# Substitutions in a nanobody against a rhodanese domain-containing protein

The target was a rhodanese domain-containing protein from a Gammaproteobacteria bacterium.

Target sequence: MNFSRISVLEARLLLETSGGERAQIADIRDELAYNDAHIENAVNVNNNNLQDFIDNADVEAPVLIYCYHGNLSQGAAAFLAEQGFKHAYSLDGGYEAWKNF

Starting nanobody, numbered sequentially along the chain: EVQLVESGGGVVQPGGSLRLSCAASGFTYPISAMYWYRQAAGIERELIANIFNDGLTLYVDSVKGRFTISRDNSENTMYLQMNSLRAEDTGLYYCAAREQSSSVIYYYWGQGTLVTVSS

Computed backbone of the complex, before any changes:
């Protein structure tokens, strides 16, 4: 395991305590879901822009990855950790849990 | 048997310092995060700080700059250095830990250690 699962409460603290400036948020849901609603400052990441996301990221800063329910984002978080991200987190419960907090 | 044992609580005057410890043992899977919570009388237990296994630390605003969480690299022991204590820091302080594998998540609590800040 080279990533961590993170609860909604922990994710909200992460975004608040990192000042938003250091935390990087990747929404891996489809574009329609992202456009409808997403975590503030999240970037919609897909196969077409994944490399650009990585190239412009700070691997020393936290990255929060979320999907609909927290399953697919675990694989994505593991992949980003392999790319050198030191603090890769998958949001348990995904956007569904976030919006209902 | 999983155990979390807190120590270091006590009575101090405002402006004083305390160092809390939490020793964890008996886990089967890696501890992915450890936490300090506190509970004042009549209030729900609140998270005040945590540390992930990758070393990232998080603090709520009310303790930021005054409290420091740390973890022994070779042991499952966590510390909370509390400086510049205030009356509102009074409460029961709990250690918690998250045991995690790819398929299993367990959350464990210690018994708590009492911190009283009084003039």
């Amino acid at each position: 395991m080279n990533f961590s699962r993170i609860s909604v409460l922990e994710a909200r603290l992460l975004l608040e305590t990192s000042g938003g400036e250091r935390a990087q948020i990747a929404d891996i849901r489809d574009e329609l879901a992202y456009n409808d609603a997403h975590i503030e400052n999240a970037v919609n990441v897909n196969n077409n822009n994944l490399q650009d996301f990585i190239d412009n990221a700070d691997v020393e800063a936290p990255v929060l990855i979320y999907c609909y329910h927290g399953n697919l984002s675990q694989g994505a978080a593991a992949f980003l950790a392999e790319q050198g991200f030191k603090h890769a987190y998958s949001l348990d419960g995904g956007y569904e849990a976030w919006k209902n907090f | 048997e999983v155990q979390l044992v807190e120590s270091g609580g006590g009575v101090v005057q405002p402006g004083g310092s305390l160092r809390l410890s939490c020793a964890a043992s008996g886990f089967t899977y890696p501890i992915s995060a450890m936490y300090w919570y506190r509970q004042a009388a009549g209030i729900e237990r609140e998270l005040i700080a945590n540390i992930f296994n990758d070393g990232l630390t998080l603090y709520v605003d009310s303790v930021k700059g005054r409290f420091t969480i740390s973890r022994d690299n070779s042991e499952n022991t966590m510390y909370l250095q509390m400086n510049s204590l205030r009356a509102e820091d009074t409460g029961l302080y709990y250690c918690a830990a998250r045991e995690q594998s790819s398929s299993v998540i367990y959350y464990y609590w210690g018994q708590g250690t009492l911190v009283t800040v009084s003039s």

All structures and outcomes here came from computation, and no affinity was measured.

## A to G at position 33 and S to R at position 101

For the first variant, with A to G at position 33 and S to R at position 101, the predicted strength of binding shrank. In the starting nanobody, A33 in CDR1 had no lasting contact with the target, and S101 in CDR3 only brushed target M1. The variant could not be placed reliably on the target, which those sparse contacts did not explain. The starting design remained the parent, the best design so far.

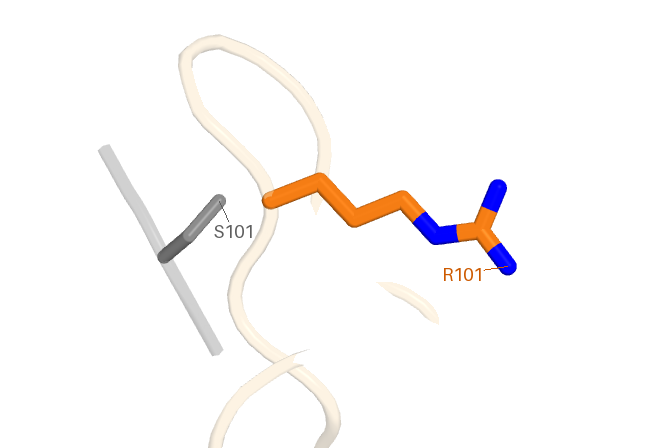
S to R at position 101, old side chain gray and new orange, with no target residue (blue in other close-ups) near enough to draw. Throughout, dashed lines are the polar contacts of just the one model drawn; the text follows the consensus of the predictions, so the two can differ.

## S to N at position 32 and Y to T at position 59

With S to N at position 32 and Y to T at position 59 on the binder, predicted binding went far up. S32 in CDR1 had made no stable contact, whereas N32 rested against target S4 and hydrogen-bonded to the backbone of target R5. Position 59 in CDR2 merely traded a glancing touch on target T17 for one on target L13. Elsewhere, binder Q100 gained a hydrogen bond to the backbone of target F3, and binder R98 lost its salt bridge to target E10.

The longer amide plausibly reached a strand that serine could not, although this pair alone could not assign the credit. Both substitutions were carried forward.

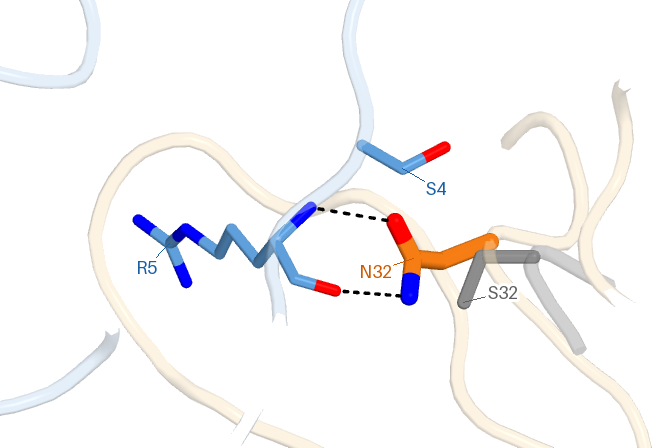
S to N at position 32, with target S4 and R5.

## D to G at position 54 and S to N at position 102

The variant with D to G at position 54 and S to N at position 102 was predicted to associate far less readily than the parent. D54 in CDR2 had hydrogen-bonded to target H87 and Y89, while glycine, lacking a side chain, only grazed H87. In CDR3, position 102 lost its backbone hydrogen bond to target R5. Either loss could have mattered.

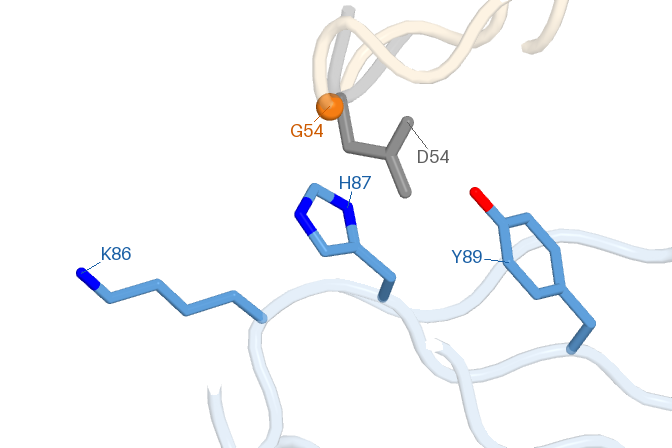
D to G at position 54, with target K86, H87 and Y89.

## N to Y at position 32 and D to H at position 54

With N to Y at position 32 and D to H at position 54, the modelled grip on the target loosened sharply. Binder N32 had engaged target S4 and R5, and binder D54 had engaged target H87 and Y89. Rings may have fitted poorly where these compact polar groups sat, but no dependable pose emerged to show it.

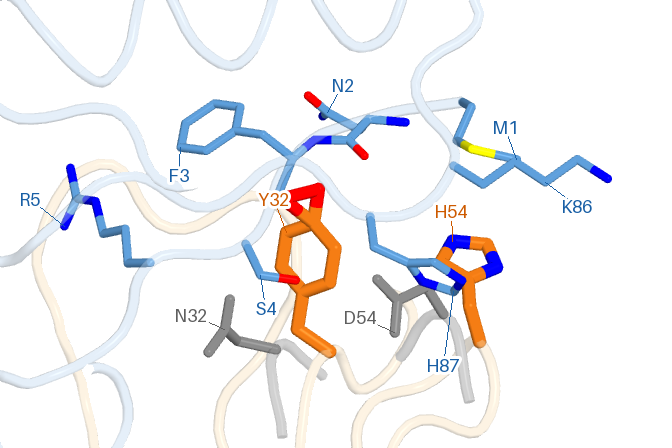
N to Y at position 32 and D to H at position 54, with target S4, R5 and H87 among those drawn.

## L to I at position 56

Carrying L to I at position 56, the binder formed a far weaker predicted interaction than the parent did. This CDR2 leucine had lain against target L14, H87 and Y89, and isoleucine kept the rings but lost L14. Binder N32 also switched its hydrogen bond from target R5 to S4. Isoleucine branches closer to the backbone, which may have altered the packing, but the contacts did not clearly explain so large a drop. The parent kept leucine.

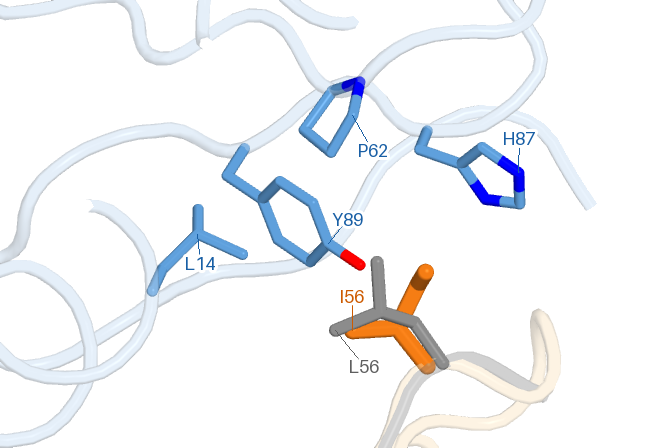
L to I at position 56, with target L14, P62, H87 and Y89.

## N to D at position 32 and L to K at position 58

Together, N to D at position 32 and L to K at position 58 were expected to weaken the complex greatly. L58 in CDR2 had nestled against E10, L13 and L14 on a target helix. Lysine would bring charge to that partly greasy patch, while aspartate at binder position 32 would remove a side-chain hydrogen-bond donor. Without a trustworthy pose, both explanations remained inferences.

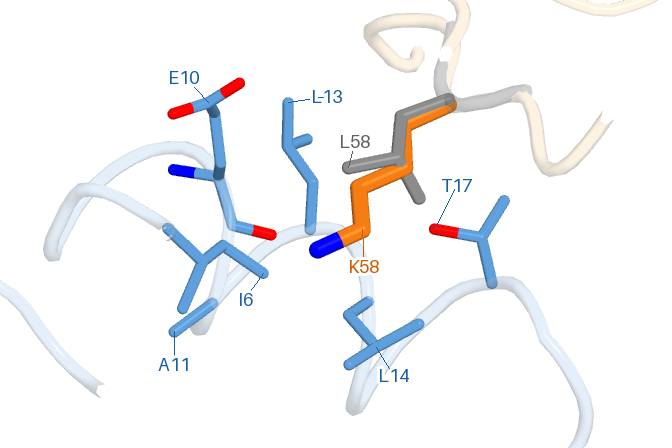
L to K at position 58, laid onto the parent's pose, with target E10, L13 and L14.

## R to K at position 98

For the variant with R to K at position 98, the predicted strength of binding persisted at about the parent's level. R98 in CDR3 had formed a salt bridge with target D92 while lying against the similarly charged target R5. Lysine gave up both and hydrogen-bonded to the backbone of R5. Gains and losses may have cancelled, and the parent stayed as it was.

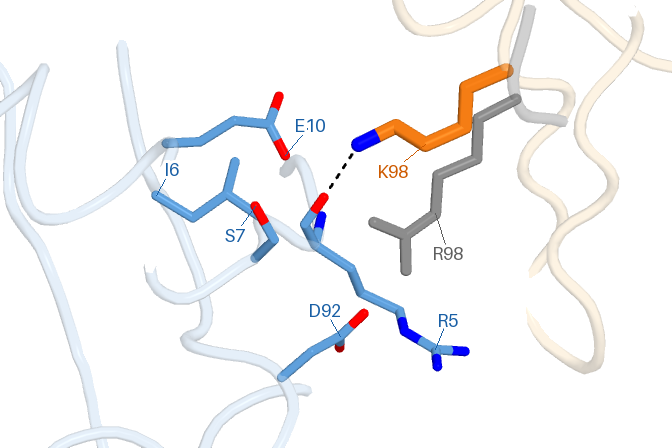
R to K at position 98, with target R5, E10 and D92.

## L to V at position 56 and L to I at position 58

With L to V at position 56 and L to I at position 58, predicted binding went far down, and the binder found no convincing placement. Between them, the leucines had covered target E10, L13, L14, H87 and Y89. Both replacements were still hydrophobic, which suggested that reach and shape mattered on this surface too.

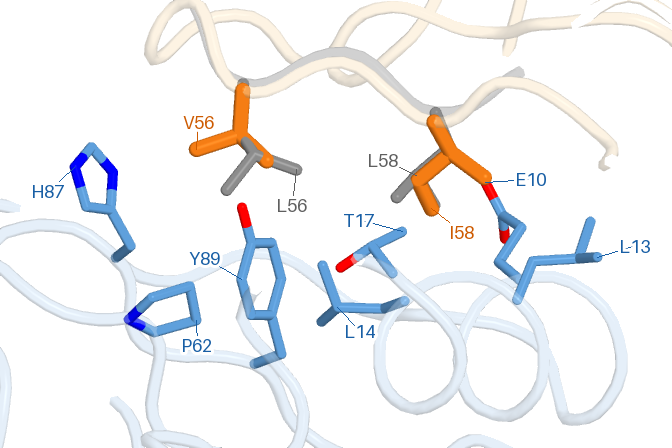
L to V at position 56 and L to I at position 58, with target L13, L14, H87 and Y89.

## S to G at position 102

The variant with S to G at position 102 associated far less readily than the parent in the predictions. The backbone of binder S102 had hydrogen-bonded to target R5. Glycine only skimmed target F3, and the backbone of binder S103 took up a bond to R5. Glycine's flexibility may have let CDR3 rearrange in a way that did not suit this parent, which kept its serine.

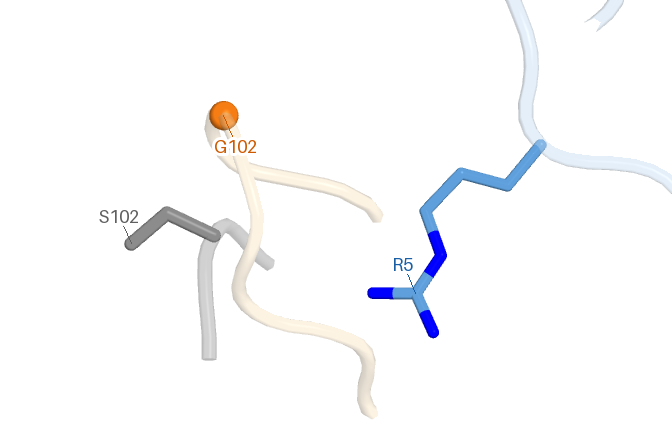
S to G at position 102, with target R5.

## S to N at position 102

With S to N at position 102 alone, the computed grip loosened greatly. Asparagine lost the backbone bond to target R5 and made no lasting contact of its own, although binder R98 and I105 gained contacts with R5. The larger side chain may have disturbed the loop. It was therefore enough for a large decline without the glycine at position 54 that had accompanied it earlier.

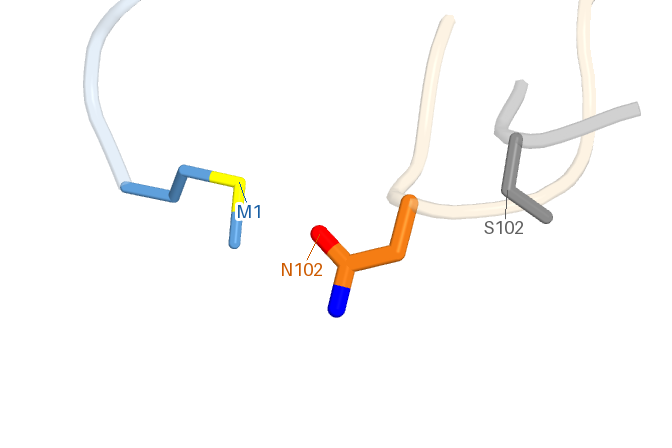
S to N at position 102, with the parent laid onto the variant's pose, beside target M1.

## N to Y at position 32 and S to D at position 101

Carrying N to Y at position 32 and S to D at position 101, the binder formed a much weaker predicted interaction, with no reliable pose. In the parent, both N32 and the backbone of S101 had hydrogen-bonded to target R5. Tyrosine had now appeared in two poor variants, consistent with crowding beside the target strand, but each time with another substitution.

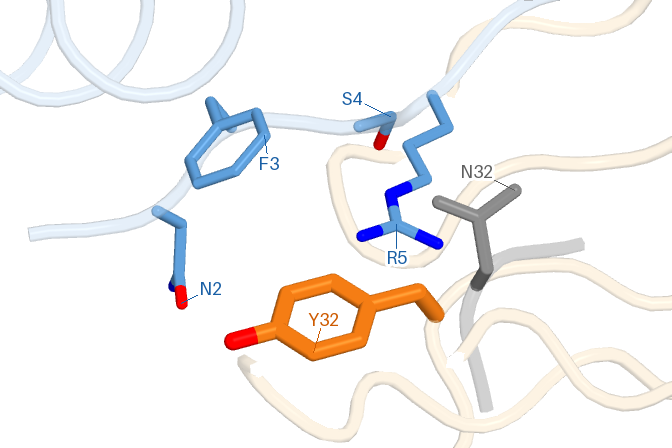
N to Y at position 32, with target N2, F3, S4 and R5.

## F to G at position 52 and R to K at position 98

The pairing of F to G at position 52 with R to K at position 98 was expected to weaken the complex severely. F52 in CDR2 had pressed against target I6, E10 and Y89, spanning strand and helix, and the variant's placement was uncertain. Because the lysine alone had been neutral, removal of the aromatic ring was the likelier cause.

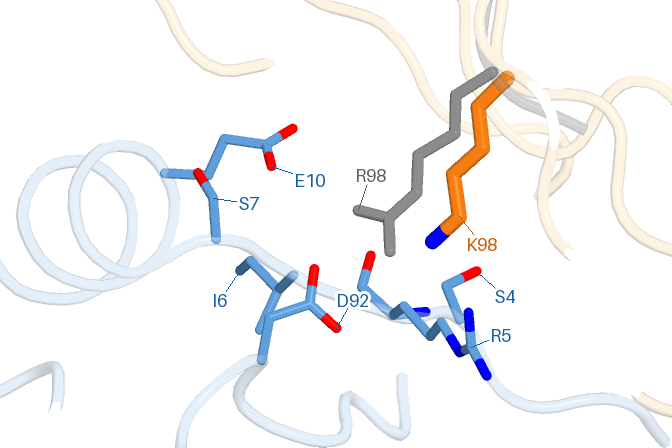
R to K at position 98, laid onto the parent's pose, with target R5, E10 and D92.

## D to N at position 54 and Q to M at position 100

For the variant with D to N at position 54 and Q to M at position 100, the predicted strength of binding shrank. Binder N54 kept the hydrogen bond to target Y89 and still leaned on target H87, but no longer bonded to it, perhaps because an amide is a weaker acceptor than a carboxylate. In CDR3, M100 lost glutamine's bond to the backbone of target F3, instead touching target N2 and bonding through its own backbone to target R5. The two effects could not be separated.

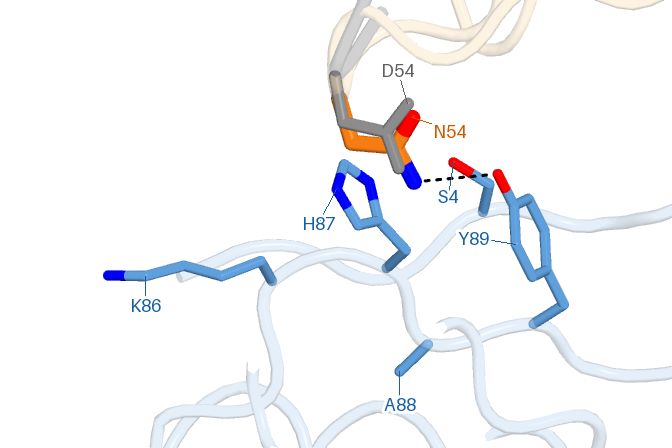
D to N at position 54, with target S4, H87 and Y89.

## N to D at position 53

With N to D at position 53 on the binder, predicted binding fell steeply against the parent. N53 in CDR2 had no persistent contact, and aspartate scarcely reached target S4. Binder N32 lost its bond to the backbone of target R5, while binder R98 gained one there and a salt bridge to target E10. A new negative charge beside binder D54 may have been costly, but the contacts left the result unexplained.

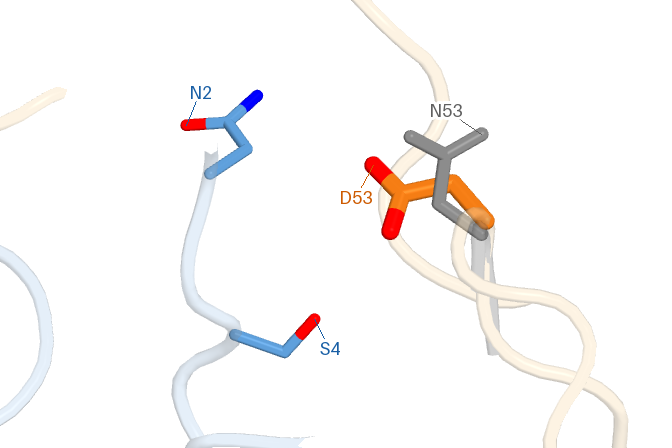
N to D at position 53, with target N2 and S4.

## D to V at position 54 and L to M at position 58

The variant with D to V at position 54 and L to M at position 58 was modelled as associating far less readily than the parent. Valine could not supply aspartate's hydrogen bonds to target H87 and Y89, and methionine offered a more flexible chain where leucine had met the target helix. No credible pose emerged, and neither substitution could be singled out.

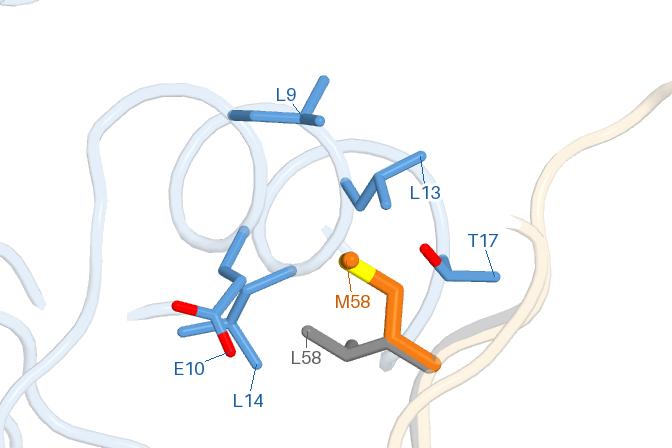
L to M at position 58, laid onto the parent's pose, with target E10, L13 and L14.

## R to K at position 98 and S to G at position 102

With R to K at position 98 and S to G at position 102 together, the predicted grip tightened. Binder K98 hydrogen-bonded to the backbone of target R5, shedding arginine's close approach to that residue's positive charge along with the salt bridge to target D92. Binder G102 just brushed target F3. Elsewhere, binder N32 moved its hydrogen bond to target S4, and binder L56 reached target P62.

Separately, on the same parent, the lysine had been neutral and the glycine strongly unfavorable, so the gain belonged to the combination. Perhaps the more flexible loop settled well only with the smaller cation, although the contacts closely resembled those of the single variants. This variant became the parent.

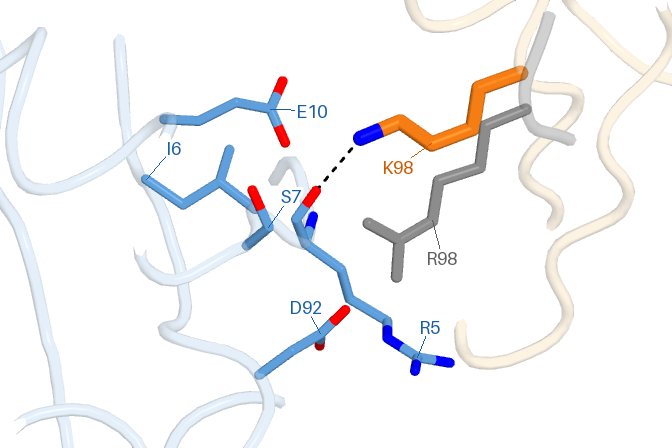
R to K at position 98, with target R5, I6, S7, E10 and D92.

## N to S at position 32

Carrying N to S at position 32, the binder formed a far weaker predicted interaction than its new parent. Asparagine's hydrogen bond to target S4 gave way to a faint touch. Binder Q100 also lost its bond to the backbone of target F3, and binder S103 its bond to target Q74. This reversal isolated position 32 and suggested that asparagine helped seat CDR3 as well, and N32 stayed.

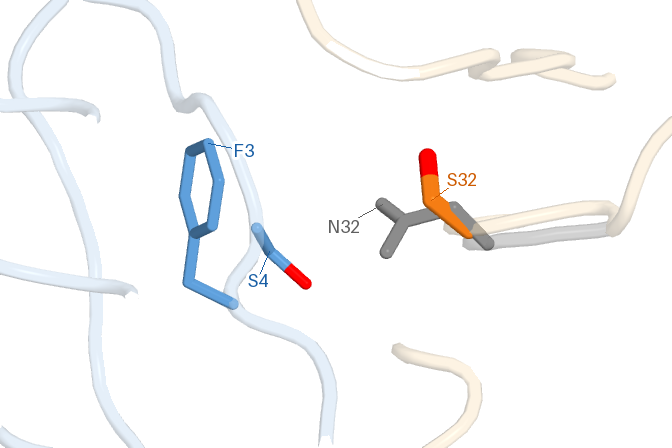
N to S at position 32, with target F3 and S4.

## L to I at position 56, alongside K98 and G102

On this parent, L to I at position 56 was expected to strengthen the complex. Leucine had been lying against target L14 and P62, whereas isoleucine lay against target H87. The same substitution had fared badly earlier, when leucine already touched H87. Here that contact was a gain, which may explain the difference, though only as an inference. Isoleucine was carried forward.

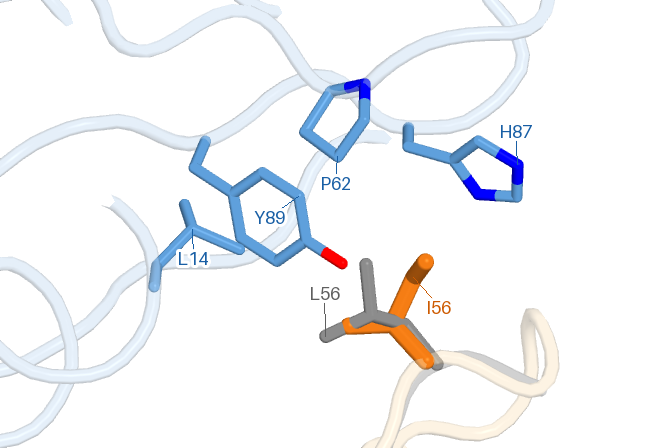
L to I at position 56, among target L14, P62, H87 and Y89.

## I to N at position 56 and L to H at position 58

For the variant with I to N at position 56 and L to H at position 58, the predicted strength of binding shrank drastically, leaving no well-defined pose. Binder I56 had rested on target H87, and binder L58 on target E10, L13 and L14. More polar side chains probably covered those surfaces poorly, and neither was kept.

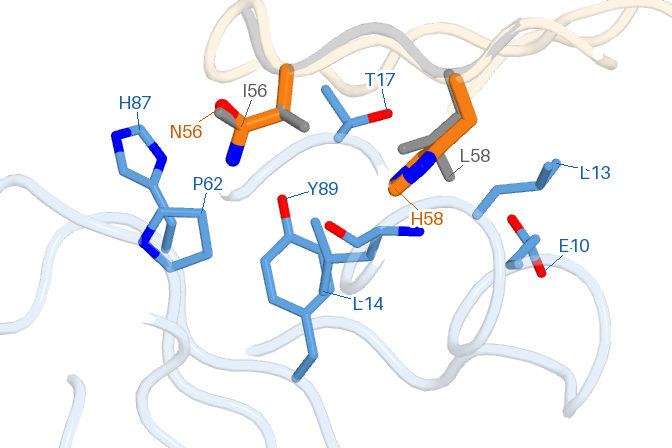
I to N at position 56 and L to H at position 58, laid onto the parent's pose, with target L13, L14 and H87.

## What the predictions favored

The best design overall had this sequence: EVQLVESGGGVVQPGGSLRLSCAASGFTYPINAMYWYRQAAGIERELIANIFNDGITLTVDSVKGRFTISRDNSENTMYLQMNSLRAEDTGLYYCAAKEQSGSVIYYYWGQGTLVTVSS

It carried S to N at position 32, L to I at position 56, Y to T at position 59, R to K at position 98 and S to G at position 102. Its predicted binding was far better than that of the start, and its interface was modelled with confidence.

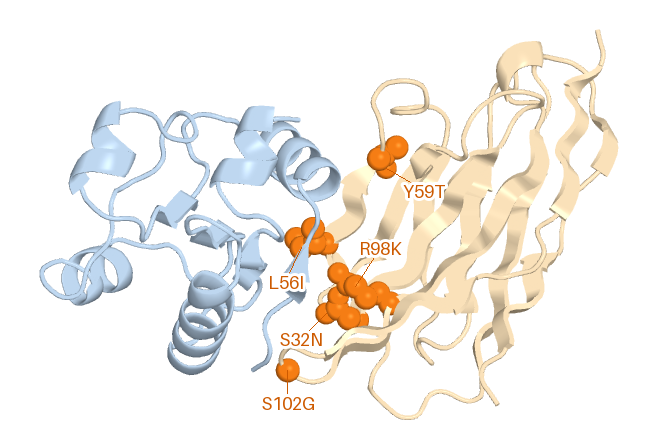
The whole final complex, target pale blue and binder pale orange, with side chains that differ from the start as orange spheres.

Along the target's N-terminal stretch, from F3 to R5, the predictions favored hydrogen-bonding partners: asparagine at binder position 32, supported by Q100, S103 and K98, the last paired with glycine at 102. Across the target helix and neighboring strands, they favored an aromatic ring at binder position 52, leucine at 58 and an aliphatic residue at 56, where isoleucine won only alongside K98 and G102. Aspartate at binder position 54 suited target H87 and Y89. Binder Y35 and N50 hydrogen-bonded to target E10 but were never varied.

The predictions argued against serine at binder position 32, aspartate at 53 and asparagine at 102. On the less direct evidence of paired substitutions, they also disfavored bulk or charge at 32, losing the ring at 52 or the carboxylate at 54, and polar side chains at 56 and 58. At positions 56, 98 and 102, the preferred side chain depended on the rest of the binder.